# Redesigning a minibinder for a bacterial protein-tyrosine-phosphatase

The target is a bacterial protein-tyrosine-phosphatase: MIHVLFVCLGNICRSPMAEAVFRHLVAEAGLSDQIAVDSAGLGGWHEGEAPHHGTQEVLRKRQIAYDTIVARQIRKEDFASFDYIVCMDEENLAGLRGRAPAGKKLYRLLDFAPELPERNVEDPYYTGRFEHVYRLVEAGCRGLLKHLCAEHGLIYPAD

The starting minibinder: QEELSEEAEDFIWAIQNEFYDFLERVMRRAKEAGMDPKKQREIQRIMFREFQEFMEEVRKELAR

The predicted pose of the binder on its target:
Amino acid sequence: MIHVLFVCLGNICRSPMAEAVFRHLVAEAGLSDQIAVDSAGLGGWHEGEAPHHGTQEVLRKRQIAYDTIVARQIRKEDFASFDYIVCMDEENLAGLRGRAPAGKKLYRLLDFAPELPERNVEDPYYTGRFEHVYRLVEAGCRGLLKHLCAEHGLIYPAD
Amino acid sequence: QEELSEEAEDFIWAIQNEFYDFLERVMRRAKEAGMDPKKQREIQRIMFREFQEFMEEVRKELAR
């Protein structure tokens, strides 16, 4: 089982969107029994909350499930339990490096979408641009799934 | 990257958690004051960067 953790600051906007989108893509690929997905925040002030209404809206519009997603703070154990820890922007990455054990590999989501000019997924909490963020998240998640299939010898659905 | 004792790692985690709680309180105050969202984002960025740089020095000291 490959464990993927998406991380942003508060775990209500970006990382729950990434979790929902990626879980959806994994299911469409028939890989749900091989890839597990979760999300967490660097901060803990939203613990127990559902995703932000803007995130819920873009997911609902696309019939992507989010009903099981509940905000939580990242824990020390996550660095041992998750094979891939994937954050949204350079600030998230710096925060993860401040907590991660030596040698733990960390990723930004858009590292998996090199075709895009963006390197960071902006925080829609401040911009309100949830549809734009969805497009970035979807592209990154598709690239991540392709990467996992290649790296772990899984069958990626052909075009 | 440097290896730290379990006690030093616990200290780092405690300080990081305190910072994130403080950051939330600052950003809440900025929002309540009606601060422009672009300025709010810039303040968050500055605080985050300076704190992580500060913690890099703390980590170095704990590794000695």

All structures and binding effects described here are computed rather than measured.

## Candidate 1: E24K/Q44N

Does E24K/Q44N cost us any predicted binding?

Prediction: Yes, a great deal.

On the binder's first helix, Lys24 rests against target Trp45 as glutamate did. On the second, the shorter Asn44 loses glutamine's hydrogen bond to target Tyr126, and binder Lys31 loses its bond to target Tyr125. Either the missing bonds or the charge reversal could be responsible. The starting design remains the parent, the best design so far.

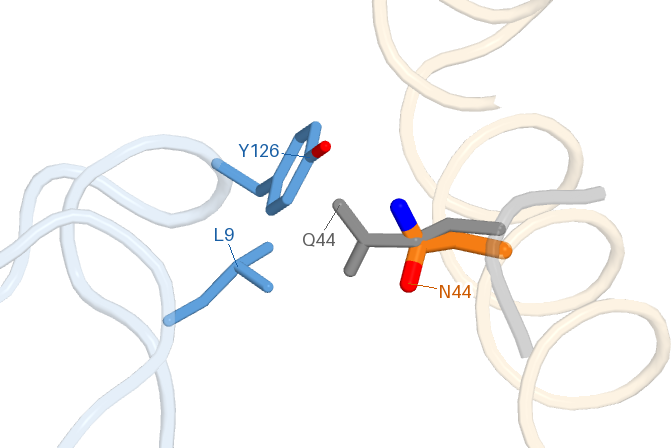
Q44N beside target Leu9 and Tyr126, with the old side chain gray, the new one orange and target residues blue. Only one of the repeated predictions is pictured each time, with dashes for its possible hydrogen bonds; the text goes by what most predictions agree on, which may be fewer bonds.

## Candidate 2: N17Q/R41H

What is the expected affinity change for N17Q/R41H?

Prediction: An increase.

Gln17, on the binder's first helix, keeps the hydrogen bonds to target Gln73 and Arg99. His41, on the second, lies against target Tyr126 as arginine did. A few contacts disappear elsewhere, so the interface offers no clear explanation for the gain. Both substitutions carry forward.

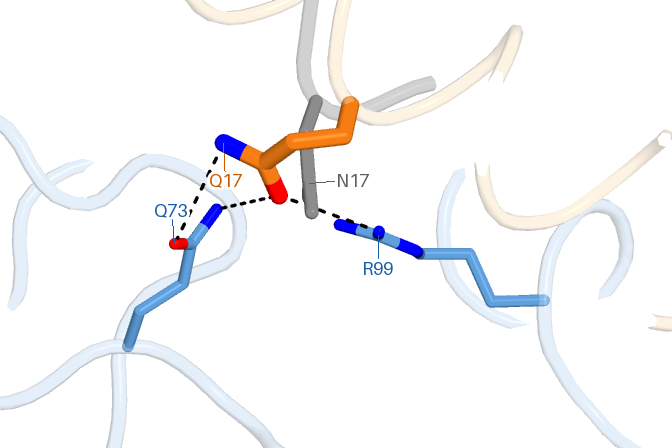
N17Q with target Gln73 and Arg99.

## Candidate 3: R45N/F48V/Q52N

Is modelled binding enhanced by R45N/F48V/Q52N?

Prediction: No, it is greatly diminished.

Three side chains on the binder's second helix shrink. Asn45 loses the salt bridge to target Glu91, and Val48 only grazes that residue, where phenylalanine covered target Leu42, Glu91 and Gly95. Binder Gln44 also loses its hydrogen bond to target Tyr126. New hydrogen bonds from binder Asn52 to Glu91 apparently cannot compensate.

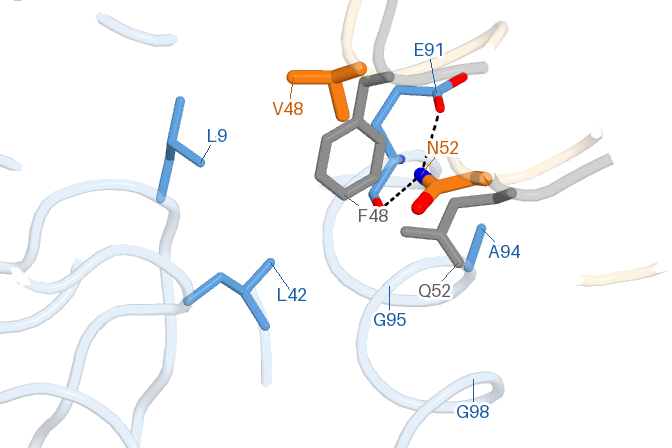
Q52N and F48V with target Leu42, Glu91, Ala94 and Gly95.

## Candidate 4: Q16F/P37V

Is Q16F/P37V expected to bind less or more avidly than the parent?

Prediction: Less avidly.

Binder Phe16 still touches target Gly98 and Arg99, but its ring cannot replace glutamine's hydrogen bond to the Gly98 backbone. Neighbouring binder Gln17 loses its bond to Arg99 too. These polar losses may outweigh the closer contact of binder Val37 with target Tyr126.

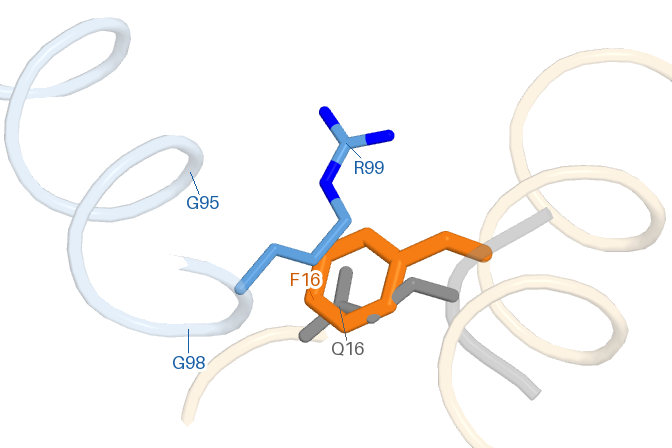
Q16F with target Gly95, Gly98 and Arg99.

## Candidate 5: K31R/Q44D/F48M

Does K31R/Q44D/F48M cost anything in computed binding?

Prediction: No cost; binding holds about level.

Binder Arg31, like lysine, only brushes target Tyr125. Binder Asp44 keeps the hydrogen bond to target Tyr126, though it brings a like charge near target Asp123. Binder Met48 retains contact with target Glu91 and trades Leu42 and Gly95 for Leu9. With no clear gain, the parent stays.

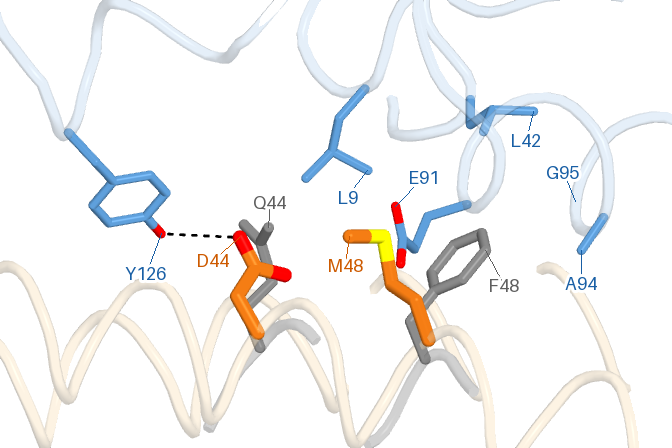
F48M and Q44D with target Leu9, Leu42, Glu91 and Tyr126.

## Candidate 6: R45V/R59M

How is affinity expected to change with R45V/R59M?

Prediction: A large decrease.

Two arginines on the binder's second helix become nonpolar. Val45 touches target Glu91 but cannot form a salt bridge, while Met59 gives up the hydrogen bond to the backbone of target Gly98. Either loss could matter, and this pairing cannot separate them.

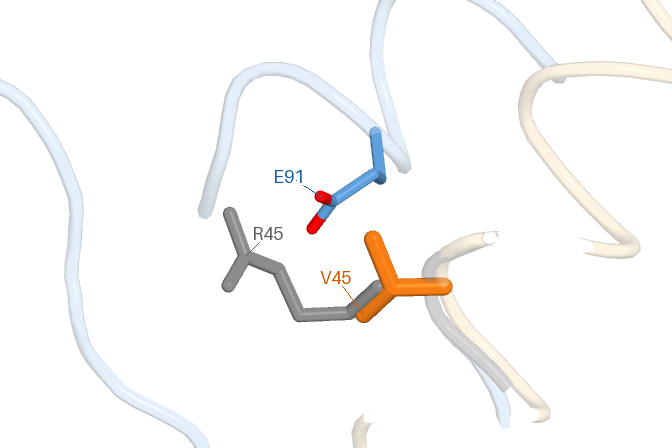
R45V with target Glu91.

## Candidate 7: Q1P/Q16K

Does Q1P/Q16K enhance predicted binding?

Prediction: No, it falls sharply.

In the parent, binder Gln1 and Gln16 hydrogen-bond to the backbones of target Arg97 and Gly98, respectively. The candidate cannot be placed reliably on the target, so its contacts are unknown. Proline has no side-chain amide, and lysine might be repelled by target Arg99, but both explanations are conjecture.

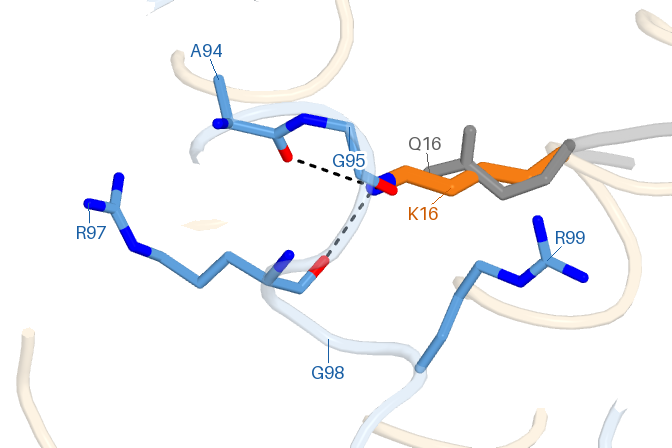
Q16K with target Arg97, Gly98 and Arg99.

## Candidate 8: Y20Q/L23Q

Should we expect Y20Q/L23Q to bind less or more avidly than the parent?

Prediction: Far less avidly.

The parent's Tyr20 reaches from the first helix to target Leu9, Leu42, Gly43, Trp45 and Arg99, while its Leu23 just skims Trp45. With both changed to glutamine, no dependable bound arrangement emerges. Losing a broad aromatic ring from this largely hydrophobic patch is a plausible cause, though L23Q may contribute.

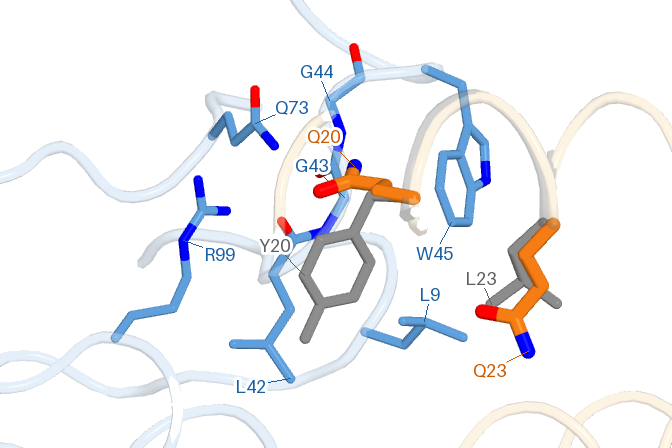
Y20Q and L23Q, laid onto the parent's pose, with target Leu9, Leu42, Gly43 and Trp45.

## Candidate 9: P37W/Q52S

Is there a predicted binding cost to P37W/Q52S?

Prediction: Yes, a heavy one.

Binder Trp37 gains contact with target Tyr126 and Thr127. Farther along the second helix, Ser52 scarcely reaches target Ala94, whereas glutamine lay across Ala94 and Gly95. Serine may be too short for that helical surface, although the bulky tryptophan could carry its own penalty.

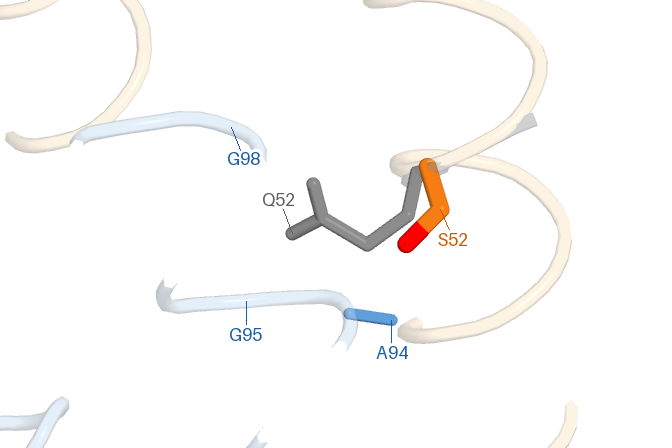
Q52S with target Ala94, Gly95 and Gly98.

## Candidate 10: H41F/Q52H

What affinity change is expected for H41F/Q52H?

Prediction: A steep decrease.

Binder Phe41 touches target Tyr125 as well as Tyr126. However, binder His52 keeps only target Gly95, losing Ala94, and binder Tyr20 loses contact with target Trp45. Again, extra aromatic contact near Tyr126 fails to rescue a candidate lacking Gln52, though neither substitution is tested alone.

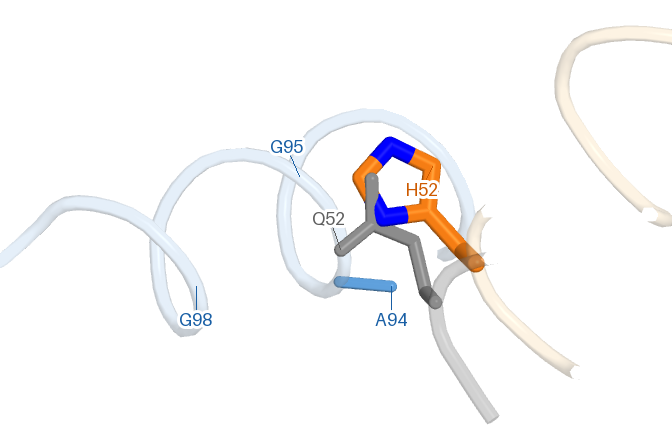
Q52H with target Ala94, Gly95 and Gly98.

## Candidate 11: Q17D/F48R

Is computed binding enhanced by Q17D/F48R?

Prediction: Yes, enhanced.

Binder Asp17 forms a salt bridge with target Arg99 in place of glutamine's hydrogen bonds. Binder Arg48 lies against target Leu9 and the acidic Glu91, giving up Leu42 and Gly95. Elsewhere, binder Trp13 regains target Ile74, and binder Tyr20 leaves Arg99. Better charge matching may explain the gain, and both substitutions enter the new parent.

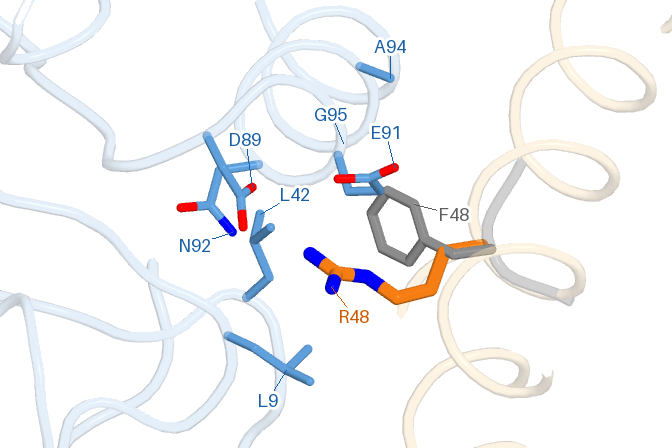
F48R with target Leu9, Leu42, Asp89 and Glu91.

## Candidate 12: E9K/R45H

Does E9K/R45H cost us any modelled binding?

Prediction: Yes, some binding is lost.

Binder Glu9 lightly touches target Lys76 and Arg99, whereas lysine, sharing their charge, makes no lasting contact. Binder His45 hydrogen-bonds to target Glu91, and binder Arg48 takes over the salt bridge. The drop may reflect losses elsewhere, including the bonds from binder Gln1 and Gln16 to the target backbone.

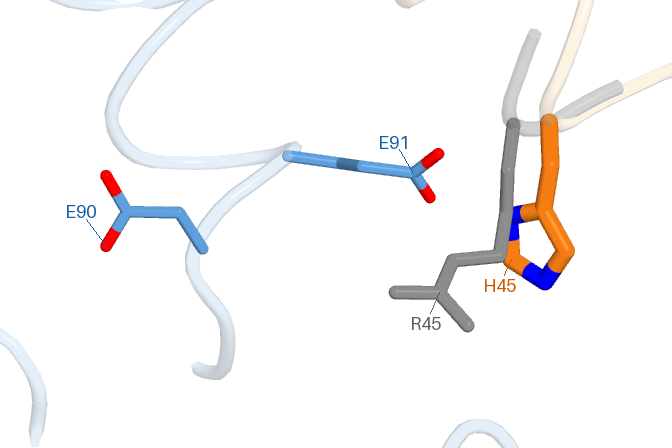
R45H with target Glu90 and Glu91.

## Candidate 13: E3I/P37K/Q40R

What is the expected effect of E3I/P37K/Q40R on affinity?

Prediction: An increase.

Early in the binder's second helix, Lys37 lies against target Tyr126, which proline only grazed, and hydrogen-bonds to the backbone of target Tyr125. Binder Ile3, in a loop, stays at the fringe of target Ala102, and binder Arg40 has no stable partner on the target. Lysine's reach offers the most visible explanation, but its effect is not isolated. All three carry forward.

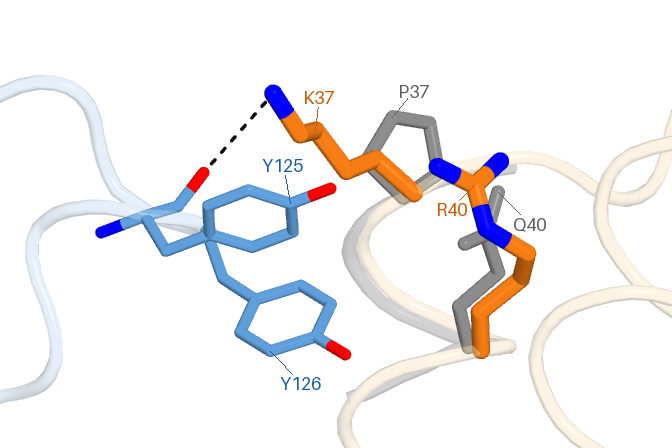
P37K and Q40R with target Tyr125 and Tyr126.

## Candidate 14: E2M/R45K

Is predicted binding enhanced by E2M/R45K?

Prediction: No, essentially unaltered.

Binder Met2, like glutamate, hardly meets target Ala102. Binder Lys45 stays against target Glu91 without arginine's salt bridge, which suggests that this particular bridge is dispensable here. The parent is unchanged.

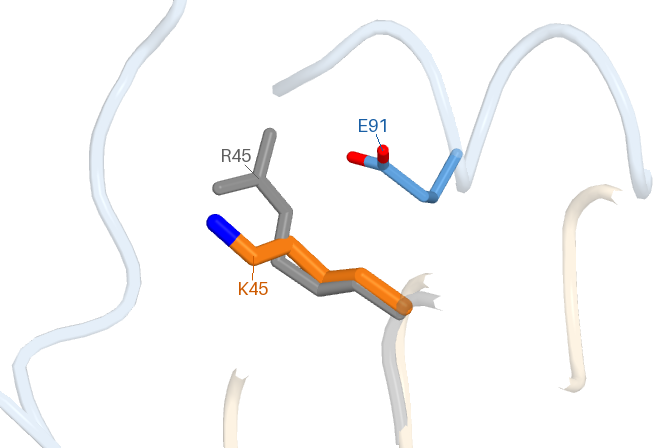
R45K with target Glu91.

## Candidate 15: Q16A/D36S/Q44S

Is Q16A/D36S/Q44S predicted to bind less or more avidly than the parent?

Prediction: Less avidly.

Binder Ala16 still touches target Arg99 but cannot hydrogen-bond to the Gly98 backbone. Binder Ser44 loses the bond to target Tyr126, while loop position 36 makes no persistent contact either way. Shortening the two glutamines seems the likeliest cause.

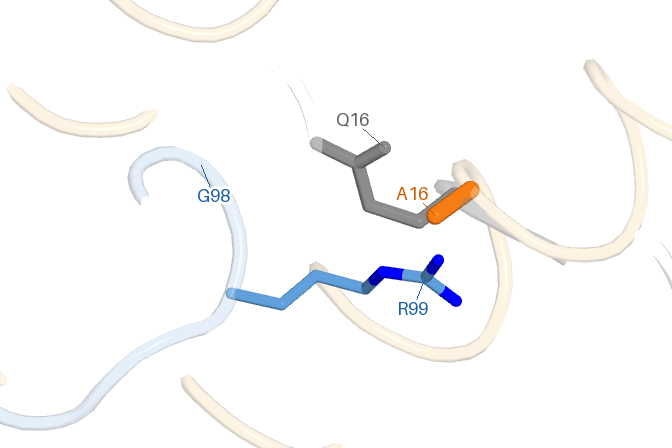
Q16A with target Gly98 and Arg99.

## Candidate 16: Q16A/R40Q

Does Q16A/R40Q carry a predicted cost in binding?

Prediction: Yes, binding weakens.

Binder Ala16 again forfeits the bond to target Gly98, this time with binder Gln44 intact and newly touching target Leu9. Restoring binder Gln40 adds only a glancing contact with target Tyr126. The repeated decline strengthens the case for Gln16 without proving it.

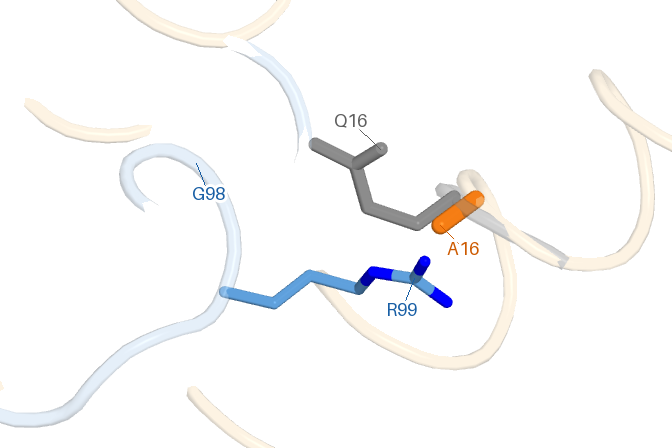
Q16A beside target Gly98 and Arg99.

## Candidate 17: I3E/I12V/R45S

What affinity change should we expect from I3E/I12V/R45S?

Prediction: None to speak of.

Binder Glu3 and Val12 remain marginal contacts for target Ala102 and Gly98, respectively. Binder Ser45 hydrogen-bonds to target Glu91 while binder Arg48 picks up the salt bridge. That handover may cushion the change, but it also occurs in candidate 12, so it is no guarantee. The parent stays.

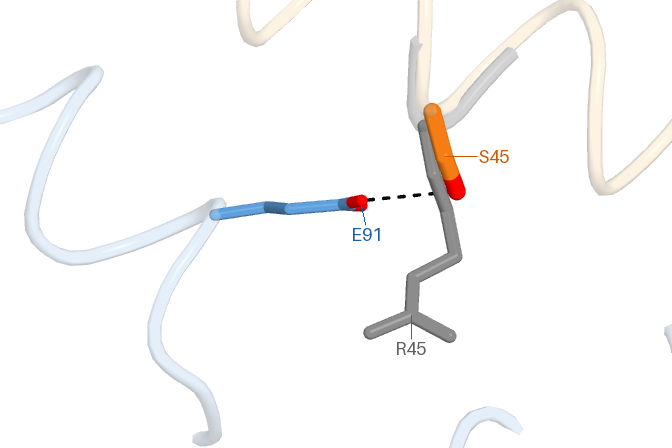
R45S with target Glu91.

## Candidate 18: F22R/Q52N

Does F22R/Q52N enhance modelled binding?

Prediction: No, it is diminished.

Binder Asn52, one carbon shorter than glutamine, keeps target Ala94 but loses Gly95. Binder position 22 has no consistent target contact with either side chain, though arginine might disturb the binder's own fold. A new hydrogen bond from binder Arg59 to the backbone of target Ala100 apparently does not make up the difference.

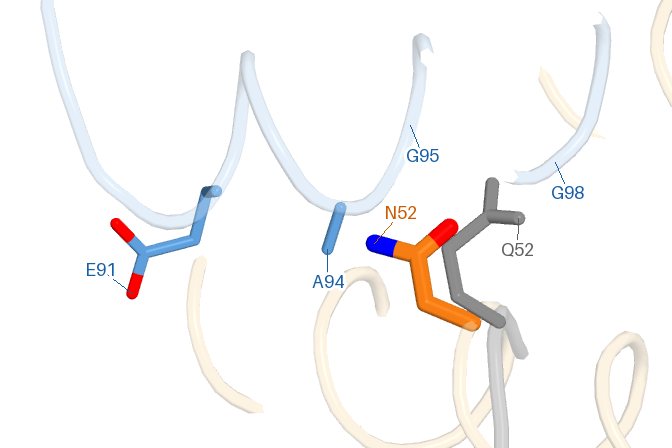
Q52N with target Glu91, Ala94 and Gly95.

## What this target wants from a binder

The best design is candidate 13, carrying E3I/N17D/P37K/Q40R/R41H/F48R relative to the start. It is predicted to bind far better than the starting design, and its interface is modelled with confidence.

Its sequence: QEILSEEAEDFIWAIQDEFYDFLERVMRRAKEAGMDKKKRHEIQRIMRREFQEFMEEVRKELAR

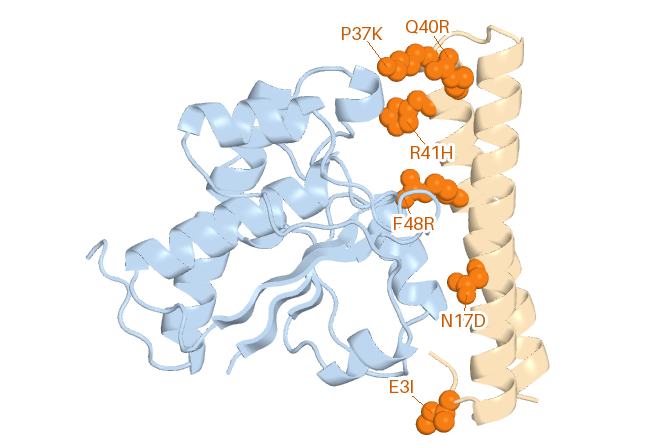
The final complex, with the target pale blue, the binder pale orange and side chains that differ from the start as orange spheres.

On the binder's first helix, the predictions favor aromatic side chains flanked by polar ones. Tyr20 covers target Leu9, Leu42, Gly43 and Trp45, while Trp13, never varied, contacts target Ile74, Arg75, Lys76, Phe79 and Arg99. Acidic residues at binder positions 10 and 17 pair with target Lys76 and Arg99, and a glutamine at 16 bonds to the backbone of target Gly98.

On the second helix, they favor mostly long polar or basic side chains. Binder Lys37, His41 and a hydrogen-bonding residue at 44 gather around target Tyr126. Binder arginines at 45, 48 and 49 face target Glu91, although 45 tolerates lysine or serine with Arg48 present. Binder Gln52 spans target Ala94 and Gly95, and binder Arg59 bonds to the backbone of target Gly98.

The predictions argue against replacing binder Gln16, Tyr20 or Gln52, losing the hydrogen bond at 44, or making both 45 and 59 nonpolar. Every candidate combines substitutions, so these preferences are inferences about each position rather than isolated effects.